# Designing a minibinder against a Bacillaceae competence protein

A phenylalanine on one helix of this Bacillaceae competence protein sat among tyrosines and charged residues, forming the site covered by a 76-residue minibinder. All structures and outcomes here were computed rather than measured, and real binding may differ.

Target sequence: MGVVVNSPIYVITPQTKAILQKNSAYYRSRVLEIGRERSSIYRPEHILNHNCTINGATLSGRRAAVKHILKACSKLPIPVIPCKDVYMLPTASIKSRDCVWLSYYHVHYYEQRDNKTYVAFRDGSGLYVNASENAVDMQFKKASQVIAQMKRPTFQNVIG

Starting binder: MPPRDPYEFYALLQIGRALHRAERAAEELGKRGAERQHERYAREFERVERGSGDEIRRFSREVNRFLRRLERELRQ

Predicted complex (target, then binder):
Amino acid sequence: MGVVVNSPIYVITPQTKAILQKNSAYYRSRVLEIGRERSSIYRPEHILNHNCTINGATLSGRRAAVKHILKACSKLPIPVIPCKDVYMLPTASIKSRDCVWLSYYHVHYYEQRDNKTYVAFRDGSGLYVNASENAVDMQFKKASQVIAQMKRPTFQNVIG
Amino acid sequence: MPPRDPYEFYALLQIGRALHRAERAAEELGKRGAERQHERYAREFERVERGSGDEIRRFSREVNRFLRRLERELRQ
């Protein structure tokens, strides 16, 4: 009889800066937090869907809402915990092993470094993403639009 | 304590990008005055991150004007 390992799925918090894929037979995700790094046996998509679900709607449902806001089909930013300002945006196709999920309000700046982009976080740390600066900037534009729409009070449009 | 308004936050991201481009341009020109001006803007940016949306927009215009001047000098 073997030992059954039941590892809980990582819970995204306001301290979560980024979620990356990990090249390991056992660990599938690397998670960056303020002051520490975590590993998970779950893929980033599973982590996102779990966290979306426990906060009121599945990843699929949130994608549908974002598509409506942006009129876009791919690389969609995801409001994971909007009431705590936790919005995750992808730097590439979610099928790409180079895709990094960034937490919007943790980012300080991003700049082209050769053929990659350096993303600096507000805590002084950073990472390189395999995407151009313009591609990263487009993702921040999309995320900004989604956040702006989600923060609009419905009553202001009716009373207006 | 940066602003939570996404368009103000995005404007801060764009200022950061412009300042880093200006740093590279000033270094390429090799002009000490341009490098000192960039350093002054970089220090002011720390204060502007805590400022009003009007302060952010005004500063963005100043930094972009500075950057465009440096880029023109590089093309000559």

The binder's first helix lay across that phenylalanine, Phe140, while its N-terminal loop met the target's Tyr105 and its second helix reached the target's His108 and Arg122. Residues numbered 85 and above belong to the target, and lower numbers to the binder. Each trial made replacements in the working design, the best binder up to that point.

## The first helix and the N-terminal loop

With L12M and H20F applied in trial 1, predicted binding was greatly reduced. The binder's His20 had rested against Tyr109, whereas Leu12 only grazed Arg122. The variant could not be placed reliably on the target, so there were no new contacts to show which replacement was responsible.

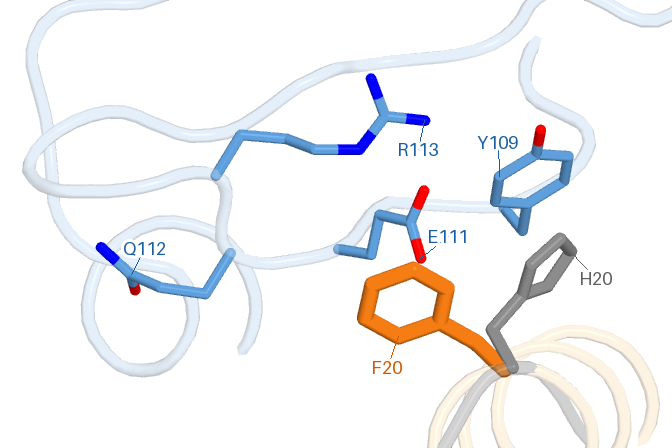
H20F overlaid on the earlier pose, with the old side chain gray, the new one orange, and target residues Tyr109, Glu111, Gln112 and Arg113 blue. Each close-up shows one of several predicted models, with close polar atoms joined by dashes; the description keeps to bonds found in a majority of the models.

Trial 2 put R4K and F45W in the binder, which strengthened modelled binding. Lys4 kept the backbone hydrogen bond to Tyr105 but here lacked arginine's packing on that ring and its salt bridge to Asp85. Trp45 lay against His108, which phenylalanine had scarcely reached. The larger ring may explain the gain, though neither replacement was tested alone. Both entered the working design.

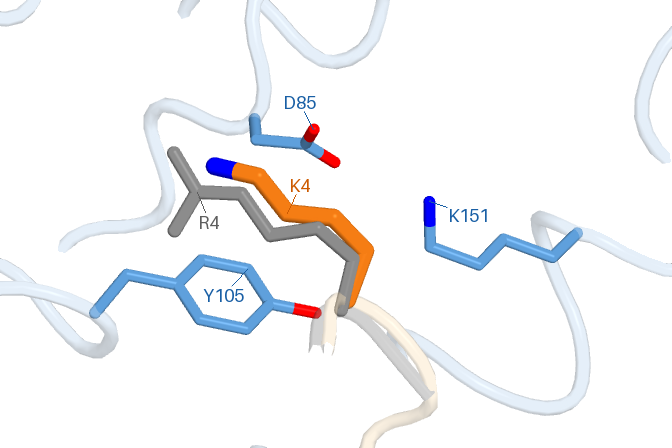
R4K beside the target's Asp85, Tyr105 and Lys151.

Trial 3 tried L13A, and computed binding dropped sharply. Leu13 had nestled among Val107, His108, Tyr110 and Phe140, while alanine reached only Phe140. Its lone methyl group probably left this largely hydrophobic pocket underfilled.

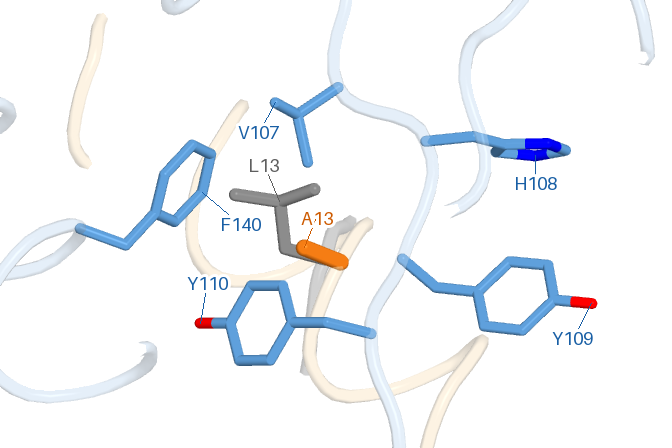
L13A among the target's Val107, His108, Tyr110 and Phe140.

The binder bearing P2V, L13Y and R17Q in trial 4 was predicted to stick far worse than the working design, and had no dependable placement. Pro2 had touched Arg122, and Arg17 had formed salt bridges with Glu133 and Asp137. Removing that charge or crowding the Leu13 pocket with tyrosine could each have contributed.

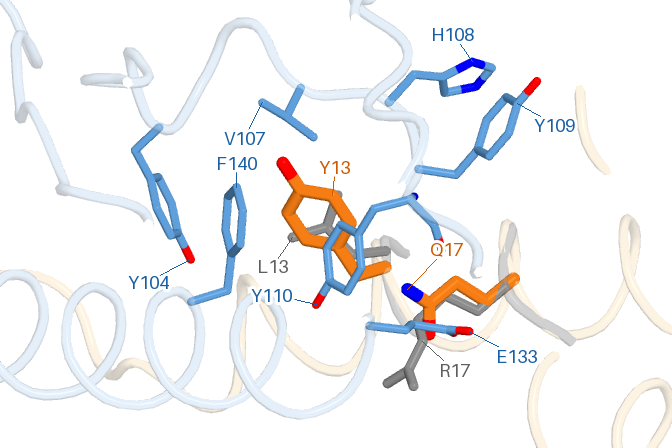
L13Y and R17Q overlaid on the earlier pose, near the target's Tyr110, Glu133 and Phe140.

## The Arg122 edge and the hydrophobic surface

In trial 5, P3D and E49D weakened predicted binding. The binder's Asp49 kept the salt bridge to Arg122 but lost glutamate's hydrogen bond to His108, perhaps through its shorter reach. Position 3 remained marginal to the interface, although Pro2 came away from Arg122 and Pro6 from Lys151. Either replacement might have carried the cost.

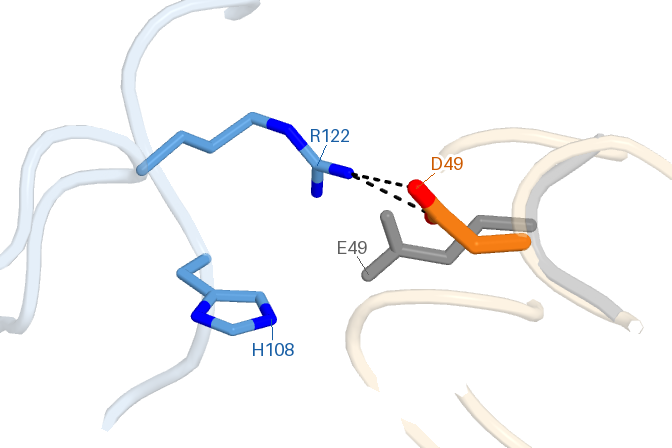
E49D with the target's His108 and Arg122.

With P6K introduced in trial 6, expected affinity fell steeply. Pro6 had fitted against Ser144, Ile147, Ala148 and Lys151, with a backbone hydrogen bond to Tyr104. No trustworthy complex emerged for the variant. A long, charged lysine plausibly suited this snug patch poorly, and proline may also have helped start the binder's helix.

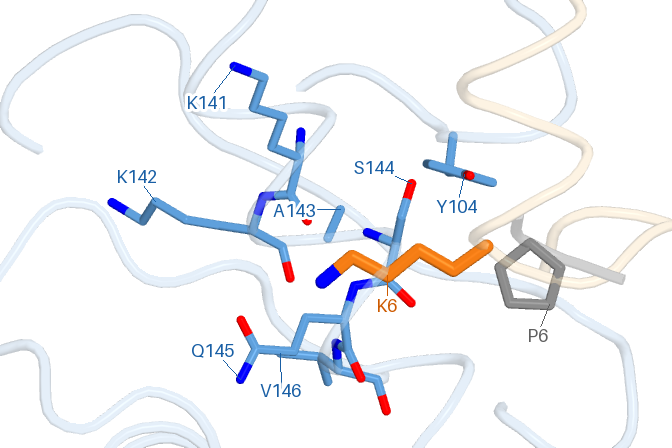
P6K overlaid on the earlier pose, near the target's Tyr104, Ser144 and Gln145.

With L13R applied in trial 7, modelled binding was much reduced. Arg13 touched His108 and hydrogen-bonded to its backbone, but gave up leucine's contacts with Val107, Tyr110 and Phe140. It also brought a positive charge near the target's Arg122, and the binder's Gln14 lost its bond to Asp137. The new hydrogen bond apparently could not repay these costs.

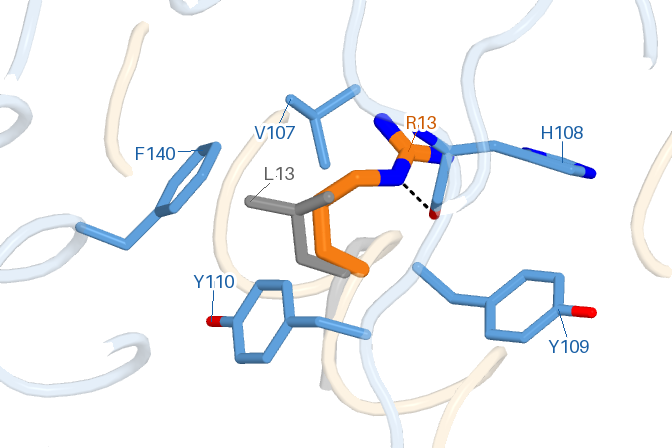
L13R among the target's Val107, His108, Tyr110 and Phe140.

Trial 8 placed D5Y and E49M in the binder, which weakened computed binding. Tyr5 merely brushed Tyr105, as aspartate had. Met49 lost both the hydrogen bond to His108 and the salt bridge to Arg122, suggesting that this edge preferred a polar partner, although D5Y could have played a part.

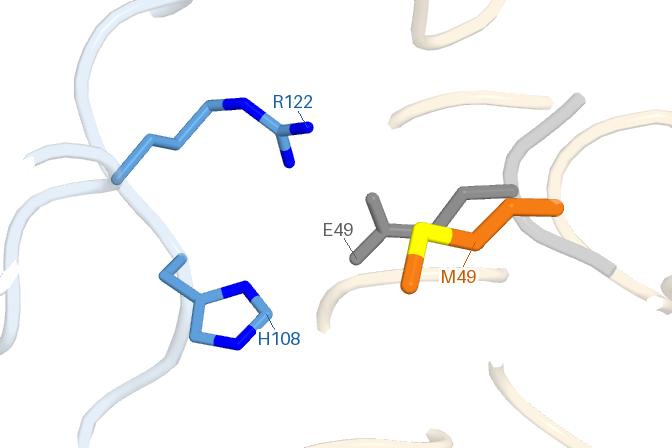
E49M with the target's His108 and Arg122.

## Along the target's strand and acidic patch

Trial 9 tried H20I, and binding dropped heavily in the prediction. Histidine had leaned on Tyr109, but the isoleucine variant found no convincing bound position. A branched, nonpolar side chain may have been a poor match for the exposed strand near Glu111.

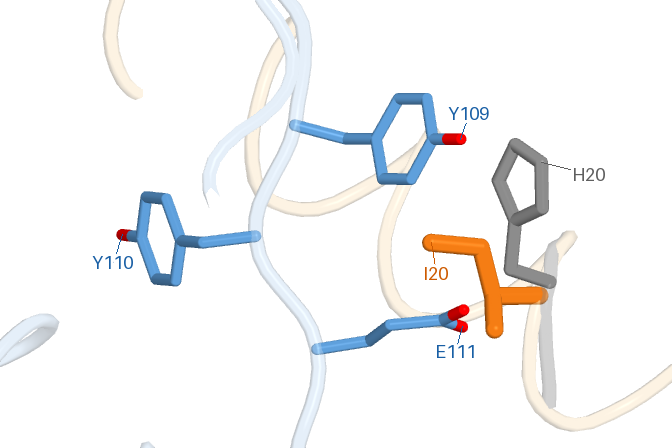
H20I overlaid on the earlier pose, beside the target's Tyr109, Tyr110 and Glu111.

The binder bearing R17Y in trial 10 was expected to stick far worse than the working design. Arg17 had lain against Tyr110 while pairing with Glu133 and Asp137. The variant's placement was uncertain, but a neutral ring could not supply those salt bridges, which likely mattered.

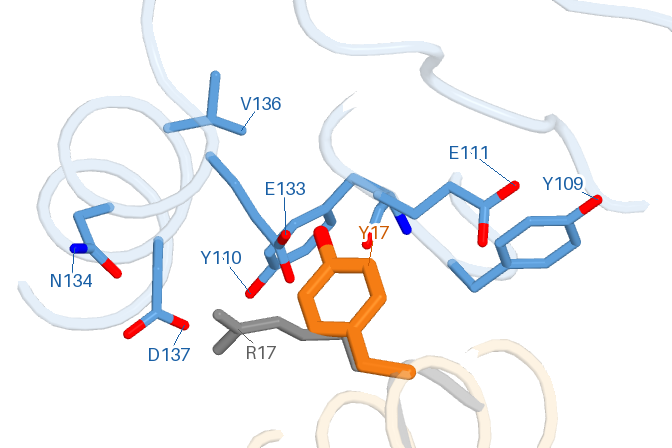
R17Y overlaid on the earlier pose, near the target's Tyr110, Glu133 and Asp137.

In trial 11, L12Y weakened modelled binding. Leu12 had made no lasting contact, whereas Tyr12 pressed against His108 and Arg122 and hydrogen-bonded to the latter. However, the binder's Trp45 lost His108 and its Glu49 lost the salt bridge to Arg122. The tyrosine seemed to gain its contacts at the second helix's expense.

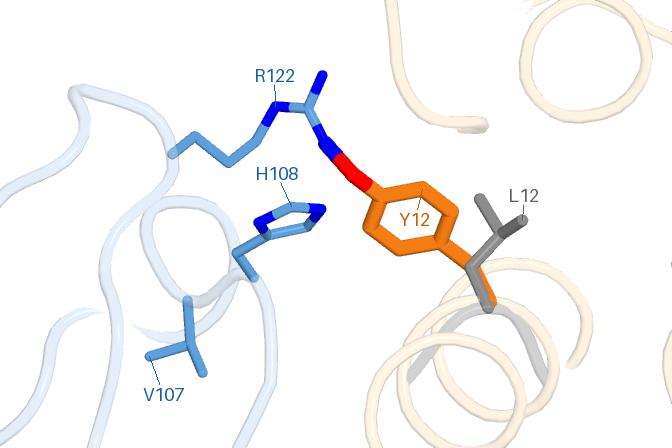
L12Y beside the target's Val107, His108 and Arg122.

With H20R, E23R and K31D introduced in trial 12, predicted affinity rose, and all three were kept. Arg20 retained the Tyr109 contact, hydrogen-bonded to the Tyr110 backbone and formed a salt bridge with Glu111. Elsewhere Tyr10 gained Ser144 and Arg17 gained Asn134, while Leu13 lost Val107 and His108, and Gln14 lost Tyr110. Arg23 and Asp31 made no consistent contact here, so Arg20 offered the most visible explanation, but its share was not isolated.

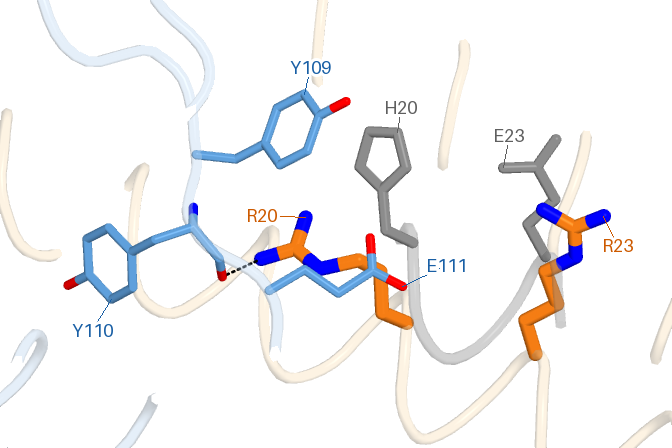
H20R and E23R with the target's Tyr109, Tyr110 and Glu111.

## The Ala148 patch and the polar flanks

With P2A, K4F and Y7Q applied in trial 13, computed binding was greatly reduced. Ala2 lost proline's contact with Arg122, and Gln7 only skimmed Ser144 and Ala148, where tyrosine had sat closely. Phe4 preserved lysine's contacts with Tyr105. Lost packing was a plausible cause, as was removing a positive charge near Asp85.

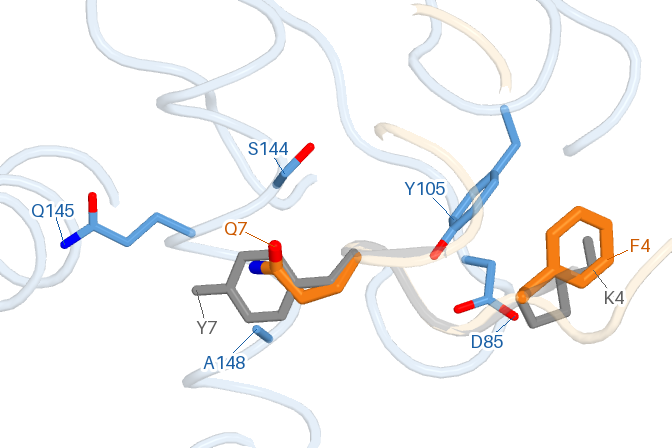
K4F and Y7Q with the target's Asp85, Tyr105, Ser144 and Ala148.

Trial 14 put Y7F, E46D and E49D in the binder, which left predicted binding about as it was. Phe7 covered Ser144 and Ala148 just as tyrosine had, suggesting that the hydroxyl was dispensable. Asp49 still paired with Arg122, while Asp46 lost the hydrogen bond to His108. The replacements were not adopted.

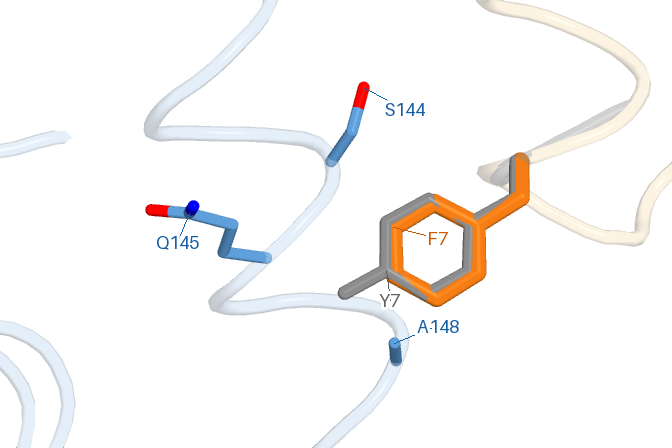
Y7F beside the target's Ser144, Gln145 and Ala148.

Trial 15 tried E49Q, and modelled binding rose. Gln49 exchanged the salt bridge to Arg122 for a hydrogen bond, and the binder's Phe9 settled against that same arginine, although Lys4 no longer packed against Tyr105 nor Arg20 against Tyr109. A neutral amide may have held Arg122 in a position that better suited the ring. E49Q joined the working design.

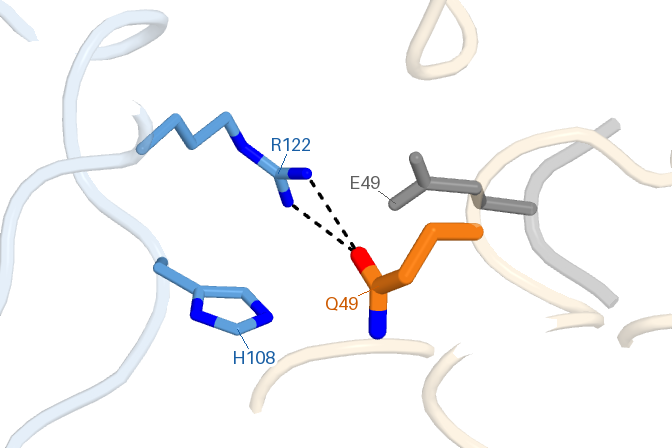
E49Q with the target's His108 and Arg122.

The binder bearing Q14Y and R20I in trial 16 was predicted to stick worse than the working design. Tyr14 lost glutamine's hydrogen bond to Asp137, and Ile20 touched Glu111 but lost the bond to the Tyr110 backbone. The binder's Arg24 picked up Glu111 and the Gln112 backbone, apparently without making up the difference.

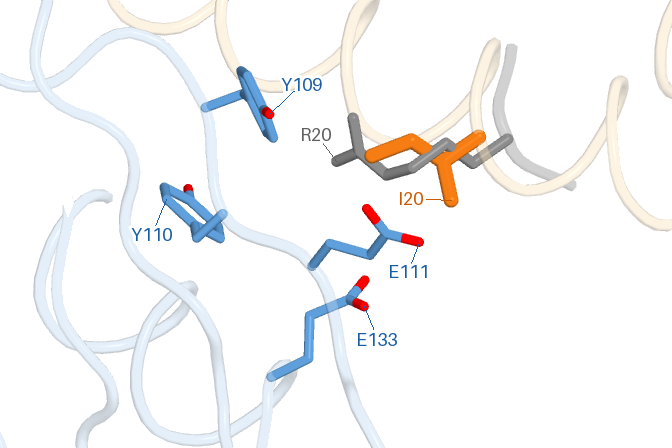
R20I near the target's Tyr109, Tyr110, Glu111 and Glu133.

## Around His108 and Asp137

In trial 17, E46P weakened computed binding. The hydrogen bond from Glu46 to His108 disappeared, Trp45 left His108 and Tyr109, and Phe9 left Arg122. Proline lacks the backbone amide hydrogen that a helix relies on, so it may have distorted the second helix beside the tryptophan.

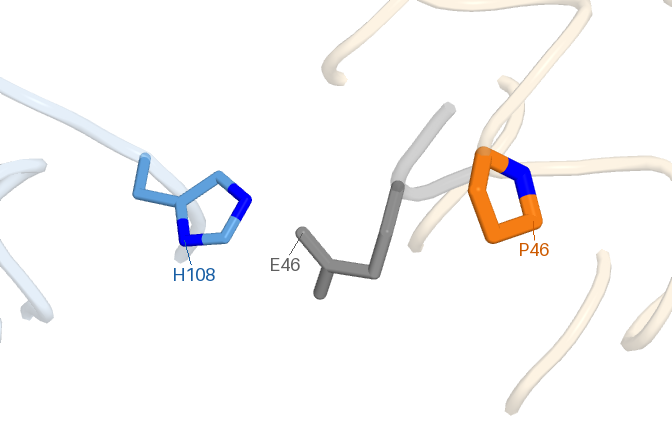
E46P with the target's His108.

With E46N introduced in trial 18, expected affinity held roughly steady, and the working design kept Glu46. Asn46 also lost the bond to His108, but Trp45 retained its contacts. This suggested that proline's penalty had come from disturbing its neighbours more than from removing that bond.

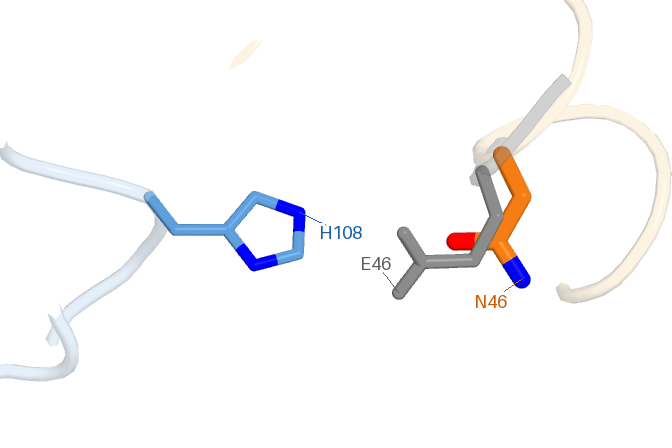
E46N with the target's His108.

With Q14E, R17Y and E46M applied in trial 19, predicted binding was severely reduced, and no reliable complex was obtained. Gln14 had bonded to Asp137, Arg17 to Glu133, Asn134 and Asp137, and Glu46 to His108. R17Y had already been costly alone, and Glu14 may have added repulsion from the acidic patch.

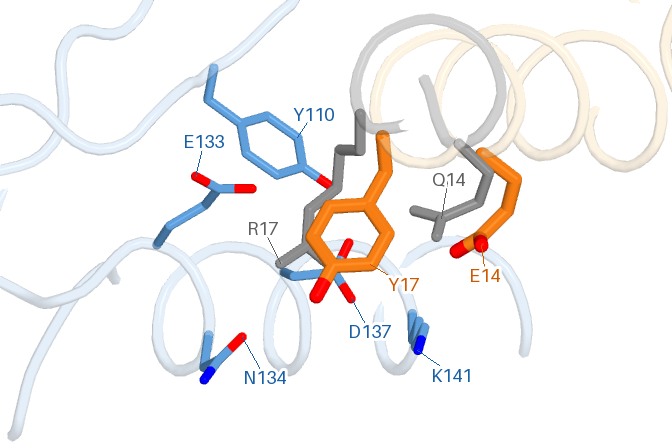
R17Y and Q14E overlaid on the earlier pose, near the target's Glu133, Asn134, Asp137 and Lys141.

## The whole interface

The best design came from trial 15. It carried R4K, H20R, E23R, K31D, F45W and E49Q, and was predicted to bind far better than the start.

Final binder: MPPKDPYEFYALLQIGRALRRARRAAEELGDRGAERQHERYAREWERVQRGSGDEIRRFSREVNRFLRRLERELRQ

Its interface was modelled with confidence and included salt bridges from Lys4 to Asp85 and from Arg23 to Glu111, neither seen when those replacements first appeared.

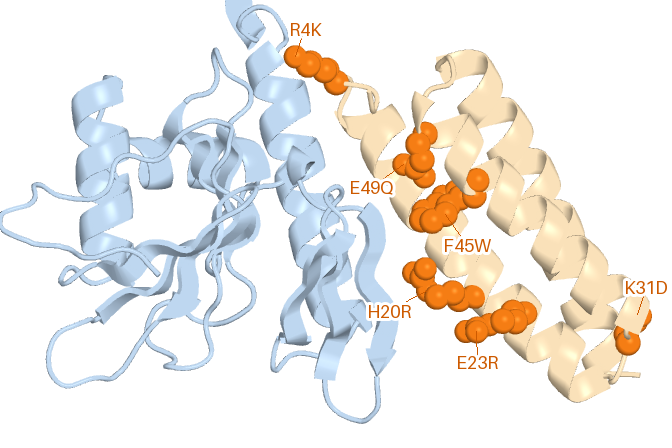
The final complex, with the target pale blue, the binder pale orange, and side chains that differ from the start as orange spheres.

The predictions favored a first helix with compact Pro6 against the target's helix, aliphatic Leu13 against Tyr110 and Phe140, and positive Arg17 at Glu133 and Asp137. Aromatic Phe9 and Tyr10 also lined the interface but were never varied. Combined replacements pointed, less firmly, to an aromatic ring at binder position 7, a hydrogen-bond donor at 14, arginine at 20 for the target's strand, and tryptophan at 45 over His108. At 49, neutral, polar glutamine was preferred to glutamate, while 46 tolerated asparagine.

The predictions disfavored shrinking or charging position 13, lysine at 6, removing the positive charge at 17, and nonpolar side chains at 20. They also went against tyrosine at 12 and proline at 46, both of which cost Trp45 its contact with the target's His108.